Biochemist: The target is the 4'-phosphopantetheinyl transferase domain-containing protein from Hungatella hathewayi, possibly just one domain of it.

Target sequence: MIYLTAYAGEGQQLGQQNRRQREHILGRTLLNMGLQREYALFLSQLTVKTGRYGKPYLEERPEIQFNISHCDGLAACALHNRTVGLDVEVIRPFSERLVKKVLTEEELASLGGREMTPELFFRYWTLKESYLKARGTGLAASMREISFSWKADGNVESSSEEYVFYQKCLWGKYLIAVCTARDSDGDEEEKERTSDDIPGDF

Starting minibinder: MSKYFPYILENGELKNNEEDFKLFLAQLVFDFAVDFKGKELSEEEIQERMKELGIEVTKEQAKEGIELYKEQKKKLQ

Predicted starting complex, target first:
């Protein structure tokens, strides 16, 4: 399940400390809301610890997977019963220098000589960030380990056999990407879960 | 006020309701219920601190959040 709150970006000019405190509080609030709604738990009953590479986890309930992300004007939290990574971004101008660091050769070739747009860049960026966050290995892992493409219906595909991905644009300005581990034991029981219980069907 | 209203993204649809908003608000007020020295804050002090972070709540919302905070605190004992 994805829990989110949107706020008017930086309409009021906050100092860096207050922006970080706001983001932290909103992230905790969304996590606690999800814990109460899905598990009948309060975050105050649990201990948040940090993994080796900075990924937070619940010490008492490590089977409850979560990930938090925020950008200017949006905070989000994903809860899942399998490994999850979440990234959100505002669509904005980007550095052309990052294109070759983010995209694989396959993805670069798929442009067919077309110019990279801000939306397309952040479509790649958020998916790759969600993948890295799901893996929990920090920025040492390369965004070029995985390639993405989109079907005609807008659904995302990846080169990964281990993870499934979901992406949505909200209000024409925010991109959300979620990476979740597949429900397979290596014998290719590849099926997407229904939307009833499992965030993998976002 | 409504700009901090929580949403659930499910099956490509954004959803919200008052019960989810009350839960969100209670946790939000809980994070402002005390200062860094452990002093419990009044409704007005909570509003002022939240406003400094750009988070606007009414006095009535702050009161409701404090009541939910106290209820949650009781359940942990």
């Amino acid at each position: 399940m994805i829990y989110l709150t949107a706020y008017a970006g930086e309409g009021q000019q906050l100092g860096q400390q207050n922006r970080r405190q706001r983001e932290h509080i909103l992230g905790r609030t969304l996590l606690n809301m999800g814990l109460q709604r899905e598990y009948a738990l309060f975050l105050s009953q649990l201990t948040v610890k940090t993994g080796r590479y900075g990924k937070p986890y619940l010490e008492e309930r490590p089977e409850i997977q979560f990930n938090i992300s925020h950008c200017d004007g949006l905070a989000a939290c994903a809860l899942h019963n399998r490994t999850v990574g979440l990234d959100v971004e505002v669509i904005r101008p980007f550095s052309e220098r990052l294109v070759k660091k983010v995209l694989t050769e396959e993805e670069l070739a798929s442009l067919g000589g077309r110019e990279m747009t801000p939306e397309l860049f952040f479509r790649y960026w958020t998916l790759k960030e969600s993948y890295l966050k799901a893996r929990g290995t920090g920025l040492a892992a390369s965004m070029r380990e995985i390639s993405f493409s989109w079907k005609a219906d807008g659904n995302v595909e990846s080169s990964s056999e281990e993870y499934v991905f979901y992406q949505k644009c909200l209000w024409g300005k925010y991109l959300i990407a979620v990476c979740t581990a597949r429900d397979s034991d290596g014998d290719e029981e590849e099926k997407e879960r229904t939307s009833d219980d499992i965030p993998g069907d976002f | 006020m409504s700009k901090y209203f929580p949403y659930i993204l499910e099956n490509g649809e954004l959803k919200n309701n008052e019960e989810d908003f009350k839960l969100f608000l209670a946790q939000l007020v809980f994070d402002f219920a005390v200062d860094f020295k452990g002093k419990e804050l009044s409704e007005e002090e909570i509003q002022e601190r939240m406003k400094e972070l750009g988070i606007e709540v009414t006095k009535e919302q702050a009161k409701e959040g404090i009541e939910l905070y106290k209820e949650q605190k009781k359940k942990l004992q």

How does the binder sit?

Structural biologist: Its first strand pairs with the target's strand at Ile2 and Leu4. Its first helix lies against the target helix running through Ile25, Arg28, Thr29, Met33 and Arg37, while its last helix reaches target Phe42 and Gln45. All the structures and outcomes here are model predictions, untested by experiment.

Biochemist: Taking this design as the reference, which way does affinity move with Tyr4→Asn + Leu9→Ile?

Structural biologist: Nowhere, by prediction, so the reference stays. The binder's loop residue Asn4 loses the tyrosine's contacts with target Thr5, Tyr7, Arg22 and Leu26. Ile9 keeps the strand pairing with target Ile2, trading Lys168 for Leu4 and Tyr166. The losses and gains may offset each other.

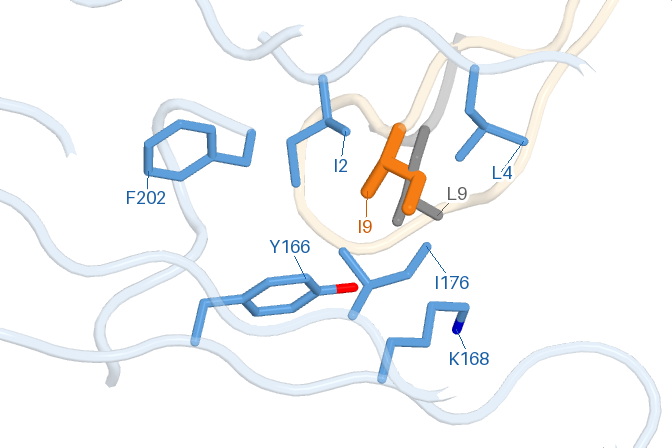
Leu9→Ile near target Ile2, Leu4, Tyr166 and Lys168, with the old side chain gray, the new one orange and target residues blue. Throughout, dashed lines are the polar contacts of just the one model drawn; a bond that most other predictions lack is treated as absent in the text.

Biochemist: Is my colleague right that the Ile8→Val mutant binds more poorly than the reference?

Structural biologist: No, predicted binding is comparable. The shorter strand residue gives up target Met1 but still rests on Tyr3 and Arg37, which apparently suffices.

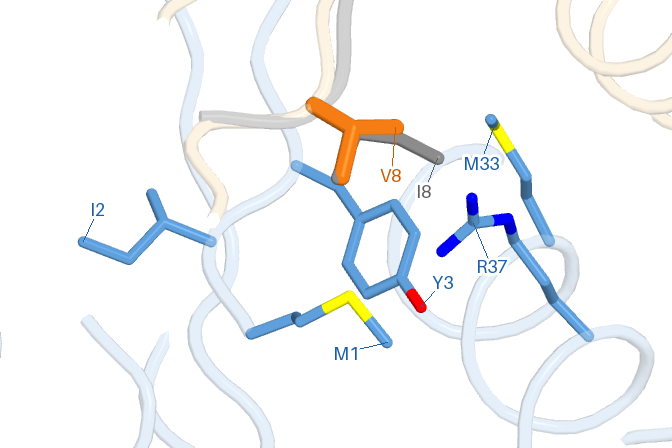
Ile8→Val near target Met1, Tyr3 and Arg37.

Biochemist: Does Phe24→Leu compromise recognition of the target?

Structural biologist: Yes, predicted recognition suffers. From the binder's first helix, Phe24 spans target Thr5, Thr29, Leu30 and Met33, whereas leucine reaches only Thr29. The smaller side chain probably leaves this largely nonpolar patch underfilled.

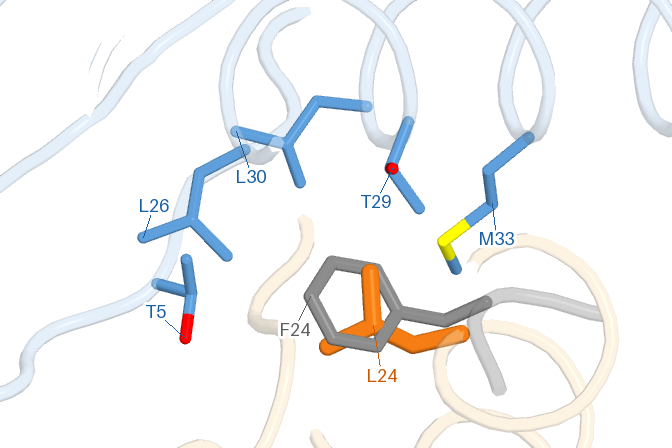
Phe24→Leu near target Thr5, Thr29, Leu30 and Met33.

Biochemist: Should I prioritize Asp31→Glu + Gln72→Leu?

Structural biologist: Yes, predicted binding rises, and this mutant becomes the reference. In the first helix, the longer Glu31 keeps the salt bridge to target Arg28 and adds packing against it and Ile25. In the last helix, Leu72 meets target Phe42 as glutamine did, but with a greasier surface that may suit the ring. Either mutation could be responsible.

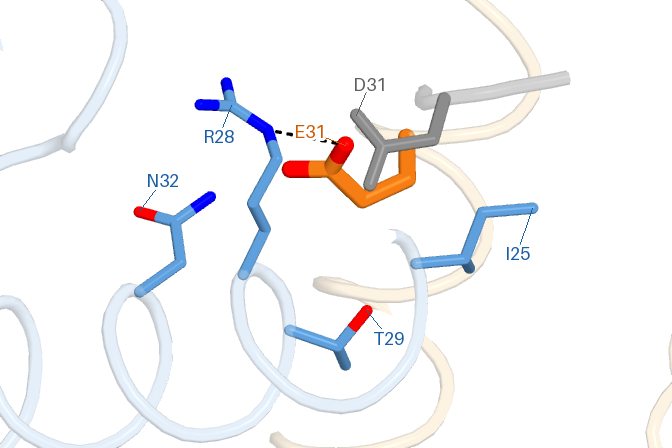
Asp31→Glu near target Ile25 and Arg28.

Biochemist: Is the Asp20→Gly + Leu72→Met mutant stronger or weaker than the reference?

Structural biologist: Weaker, as modelled. Glycine removes the binder's salt bridge to target Arg37, only grazes Met33 and may loosen the first helix. Met72 still lies against target Phe42, so I suspect position 20, though the pair cannot prove it.

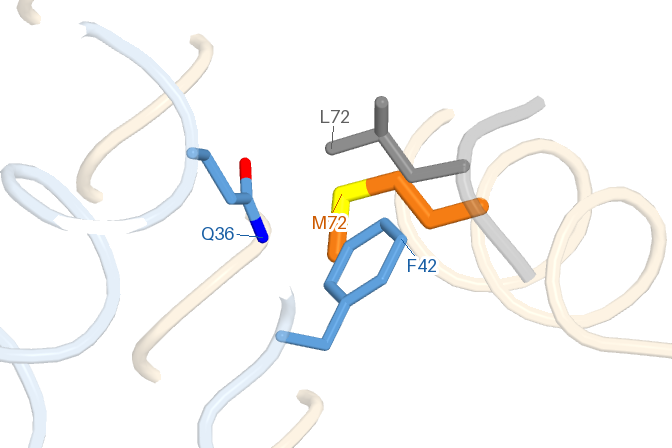
Leu72→Met near target Gln36 and Phe42.

Biochemist: Where does affinity go with Glu31→Pro + Gly54→Asn?

Structural biologist: It is predicted to stay put. Pro31 abandons target Ile25 and Arg28, salt bridge included, and loop residue Asn54 loses glycine's backbone hydrogen bond to target Ala8. Binder Tyr4 gains contacts with target Arg22 and Leu26, but the contacts do not fully explain this tolerance.

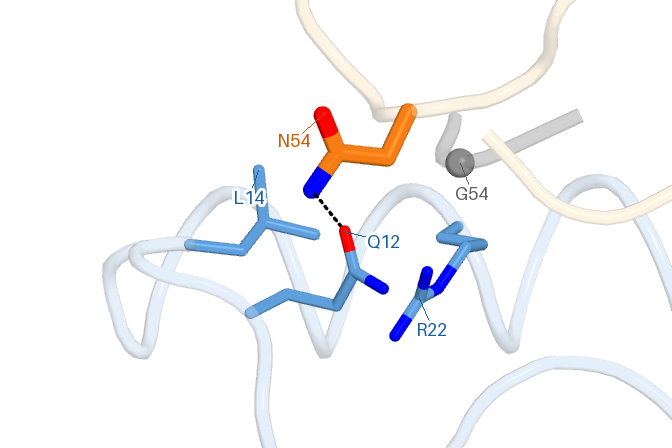
Gly54→Asn near target Leu14 and Arg22, with the old binder laid onto the new pose.

Biochemist: My colleague expects Phe24→Leu + Glu31→Trp to bind more poorly than the reference. Is that so?

Structural biologist: Yes, the prediction agrees. Leu24 again holds only target Thr29. Trp31 stays against target Ile25 and Arg28, exchanging the salt bridge for a hydrogen bond to Thr29. Since Leu24 was unfavorable alone, it is the likelier cause.

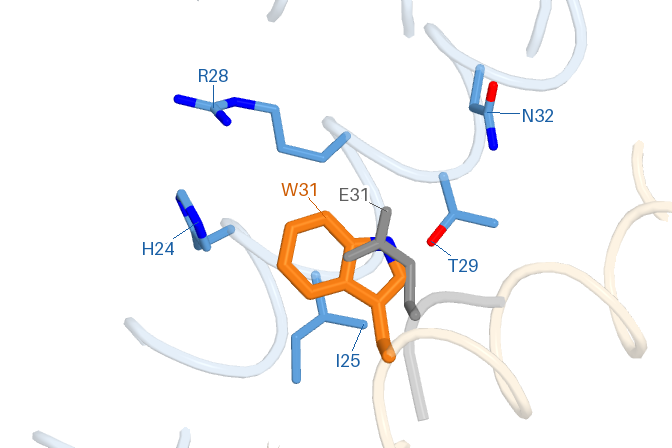
Glu31→Trp near target Ile25, Arg28 and Thr29.

Biochemist: Is recognition compromised by Glu10→Val + Gly54→Phe?

Structural biologist: No, computed recognition is essentially unaffected. On the binder's strand, Val10 only brushes target Met1, which glutamate leaned on. Phe54 replaces the backbone bond to target Ala8 with packing against Tyr7, Ala8 and Arg22, for no net benefit.

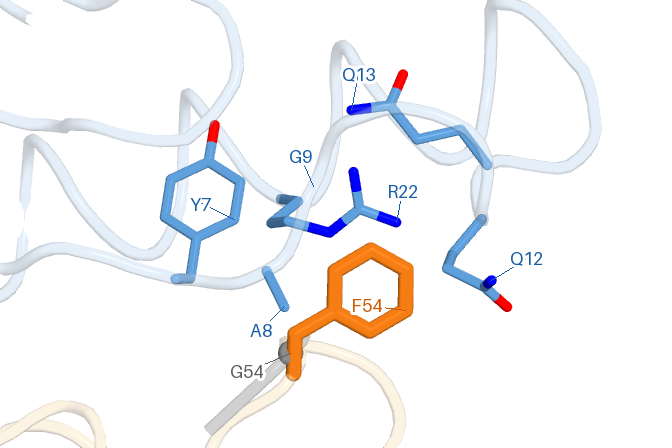
Gly54→Phe near target Tyr7, Ala8 and Arg22.

Biochemist: Does Phe30→Tyr deserve priority?

Structural biologist: Not particularly; expected binding is unchanged. This first-helix phenylalanine has no consistent target contact, while tyrosine reaches target Ser44 and hydrogen-bonds to it. Such a bond may merely replace one to water.

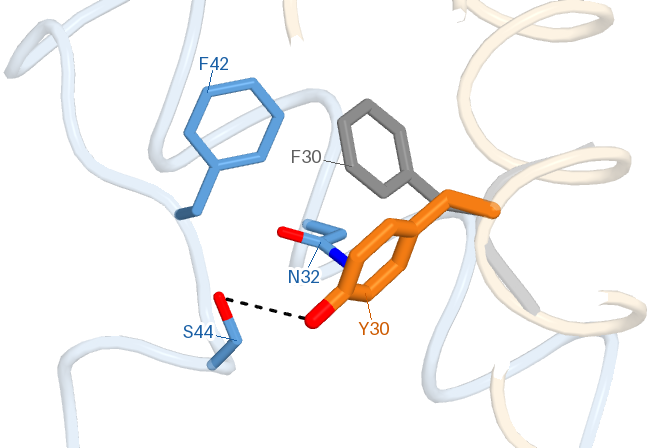
Phe30→Tyr near target Phe42 and Ser44.

Biochemist: Does Leu72→Gln + Leu76→Ala give a stronger or weaker binder?

Structural biologist: Weaker, by prediction. Both residues still touch target Phe42, and Gln72 adds a hydrogen bond to Gln36, but Ala76 no longer reaches Gln45, and binder Leu23 loses target Gln36. Less nonpolar cover around Phe42 is a plausible cause, though I cannot divide it between the mutations.

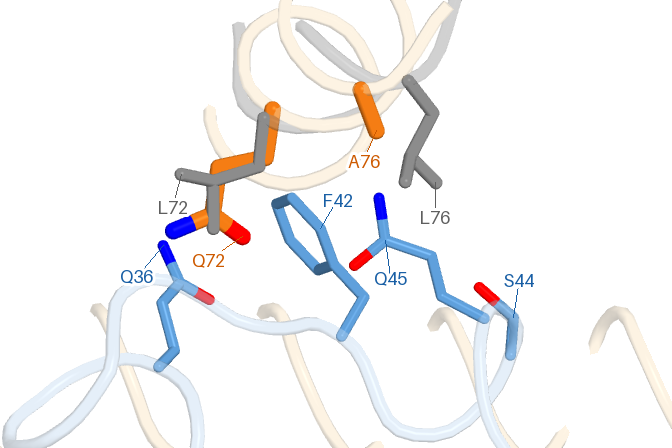
Leu72→Gln + Leu76→Ala near target Gln36, Phe42 and Gln45.

Biochemist: Which way does affinity shift with Ile8→Leu + Glu31→Leu?

Structural biologist: Neither way, as computed. Leu8 retains target Tyr3 and Arg37 while releasing Met1 and Met33. Leu31 cannot form the salt bridge but lies along target Ile25, Arg28 and Thr29, again suggesting that this charge is dispensable.

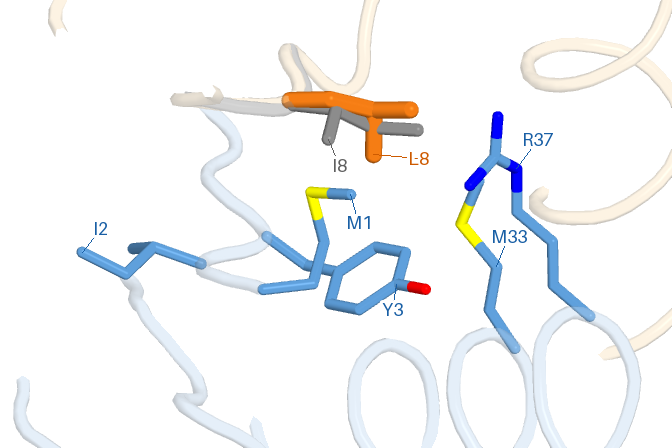
Ile8→Leu near target Met1, Tyr3, Met33 and Arg37.

Biochemist: Does Tyr7→Asp bind more poorly than the reference, as my colleague thinks?

Structural biologist: No, it is predicted to bind more strongly, and it becomes the reference. Asp7 keeps the backbone pairing with target Leu4 but loses the ring's packing on Leu4 and Trp171. Meanwhile binder Pro6 gains target Thr5 and Leu30, and binder Ile55 gains target Tyr7. Removing bulk may let the strand settle better; aspartate's own contacts do not explain the gain.

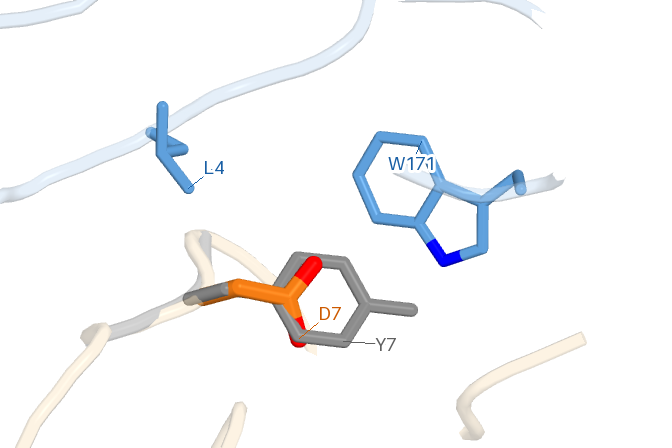
Tyr7→Asp near target Leu4 and Trp171.

Biochemist: Does Asp20→Val compromise recognition?

Structural biologist: Yes, severely, in the prediction. Valine loses the salt bridge to target Arg37 and keeps only a glancing contact with Met33. Binder Lys15 now lies near Arg37, like charge against like, and binder Pro6 loses target Thr5, Leu30 and Met33. Together with the glycine mutant, this suggests that Arg37 needs an acidic partner.

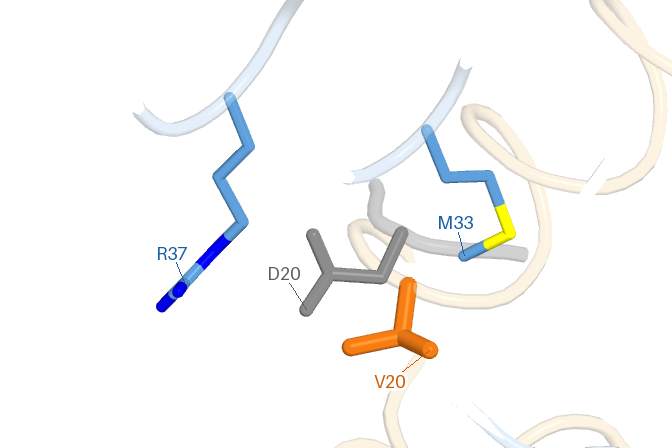
Asp20→Val near target Met33 and Arg37.

Biochemist: Should Phe5→Thr + Pro6→Leu be a priority?

Structural biologist: Yes, modelled binding rises, making this the reference. Binder Phe5 only skims target Thr5, whereas threonine there makes backbone hydrogen bonds with target Thr5 and Ala6. Leu6 keeps only Met33 of proline's partners, but binder Met1 and Asp7 gain target Trp171. Extended strand pairing probably helps, perhaps eased by removing proline's constraint, though neither mutation is isolated.

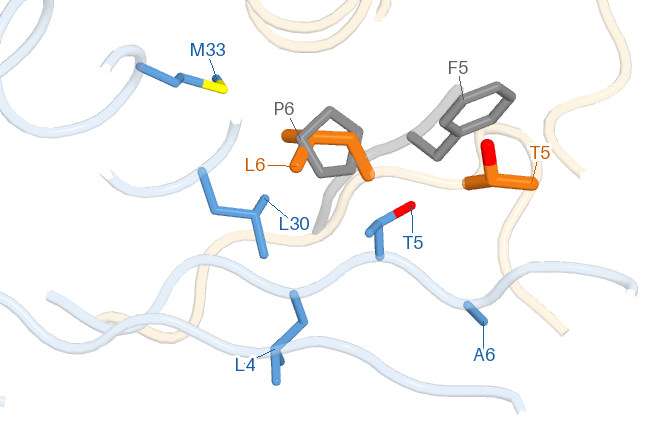
Phe5→Thr + Pro6→Leu near target Thr5, Ala6, Leu30 and Met33.

Biochemist: Is the Glu10→Asp mutant stronger or weaker than the reference?

Structural biologist: Neither; it is predicted to be on par, so the reference stays. The shorter acid still touches target Met1, and binder Glu31 slips off target Ile25 at no apparent cost.

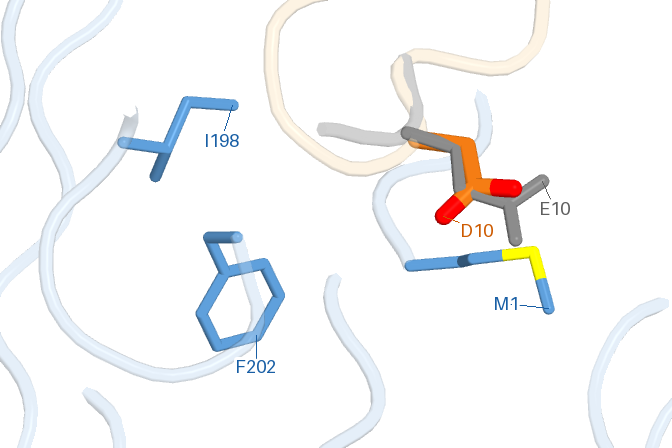
Glu10→Asp near target Met1, Ile198 and Phe202.

Biochemist: Which design is best overall?

Structural biologist: The one carrying Phe5→Thr + Pro6→Leu + Tyr7→Asp + Asp31→Glu + Gln72→Leu. Its predicted binding is far better than the starting design's, and the modelled interface is confident.

Final sequence: MSKYTLDILENGELKNNEEDFKLFLAQLVFEFAVDFKGKELSEEEIQERMKELGIEVTKEQAKEGIELYKELKKKLQ

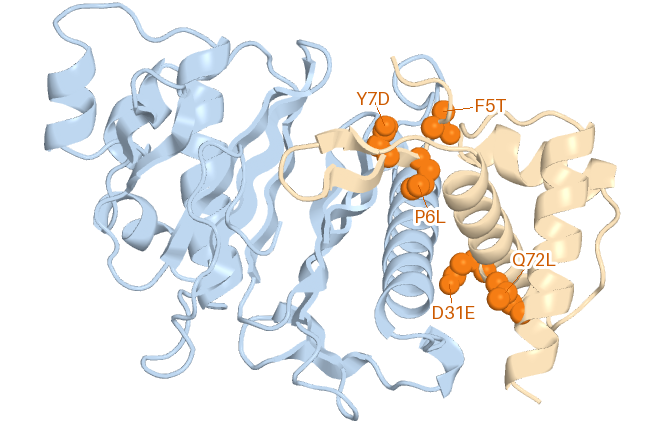
The final complex, target pale blue and binder pale orange, with side chains that differ from the start as orange spheres.

Biochemist: What does this target want from a binder?

Structural biologist: The predictions favor backbone pairing from binder positions 5, 7 and 9 to target Ala6, Leu4 and Ile2, with threonine and leucine together at 5 and 6, and aspartate over tyrosine at 7. They favor an acid at 20 facing target Arg37, an aromatic ring at 24 against target Leu30 and Met33, and leucines at 72 and 76 around target Phe42, although the evidence for those leucines comes from paired mutations. Binder positions 8, 10, 30, 31 and 54 look tolerant of the substitutions tried. The changes to avoid are removing the charge at 20, shrinking the ring at 24, and giving up both leucines on the last helix.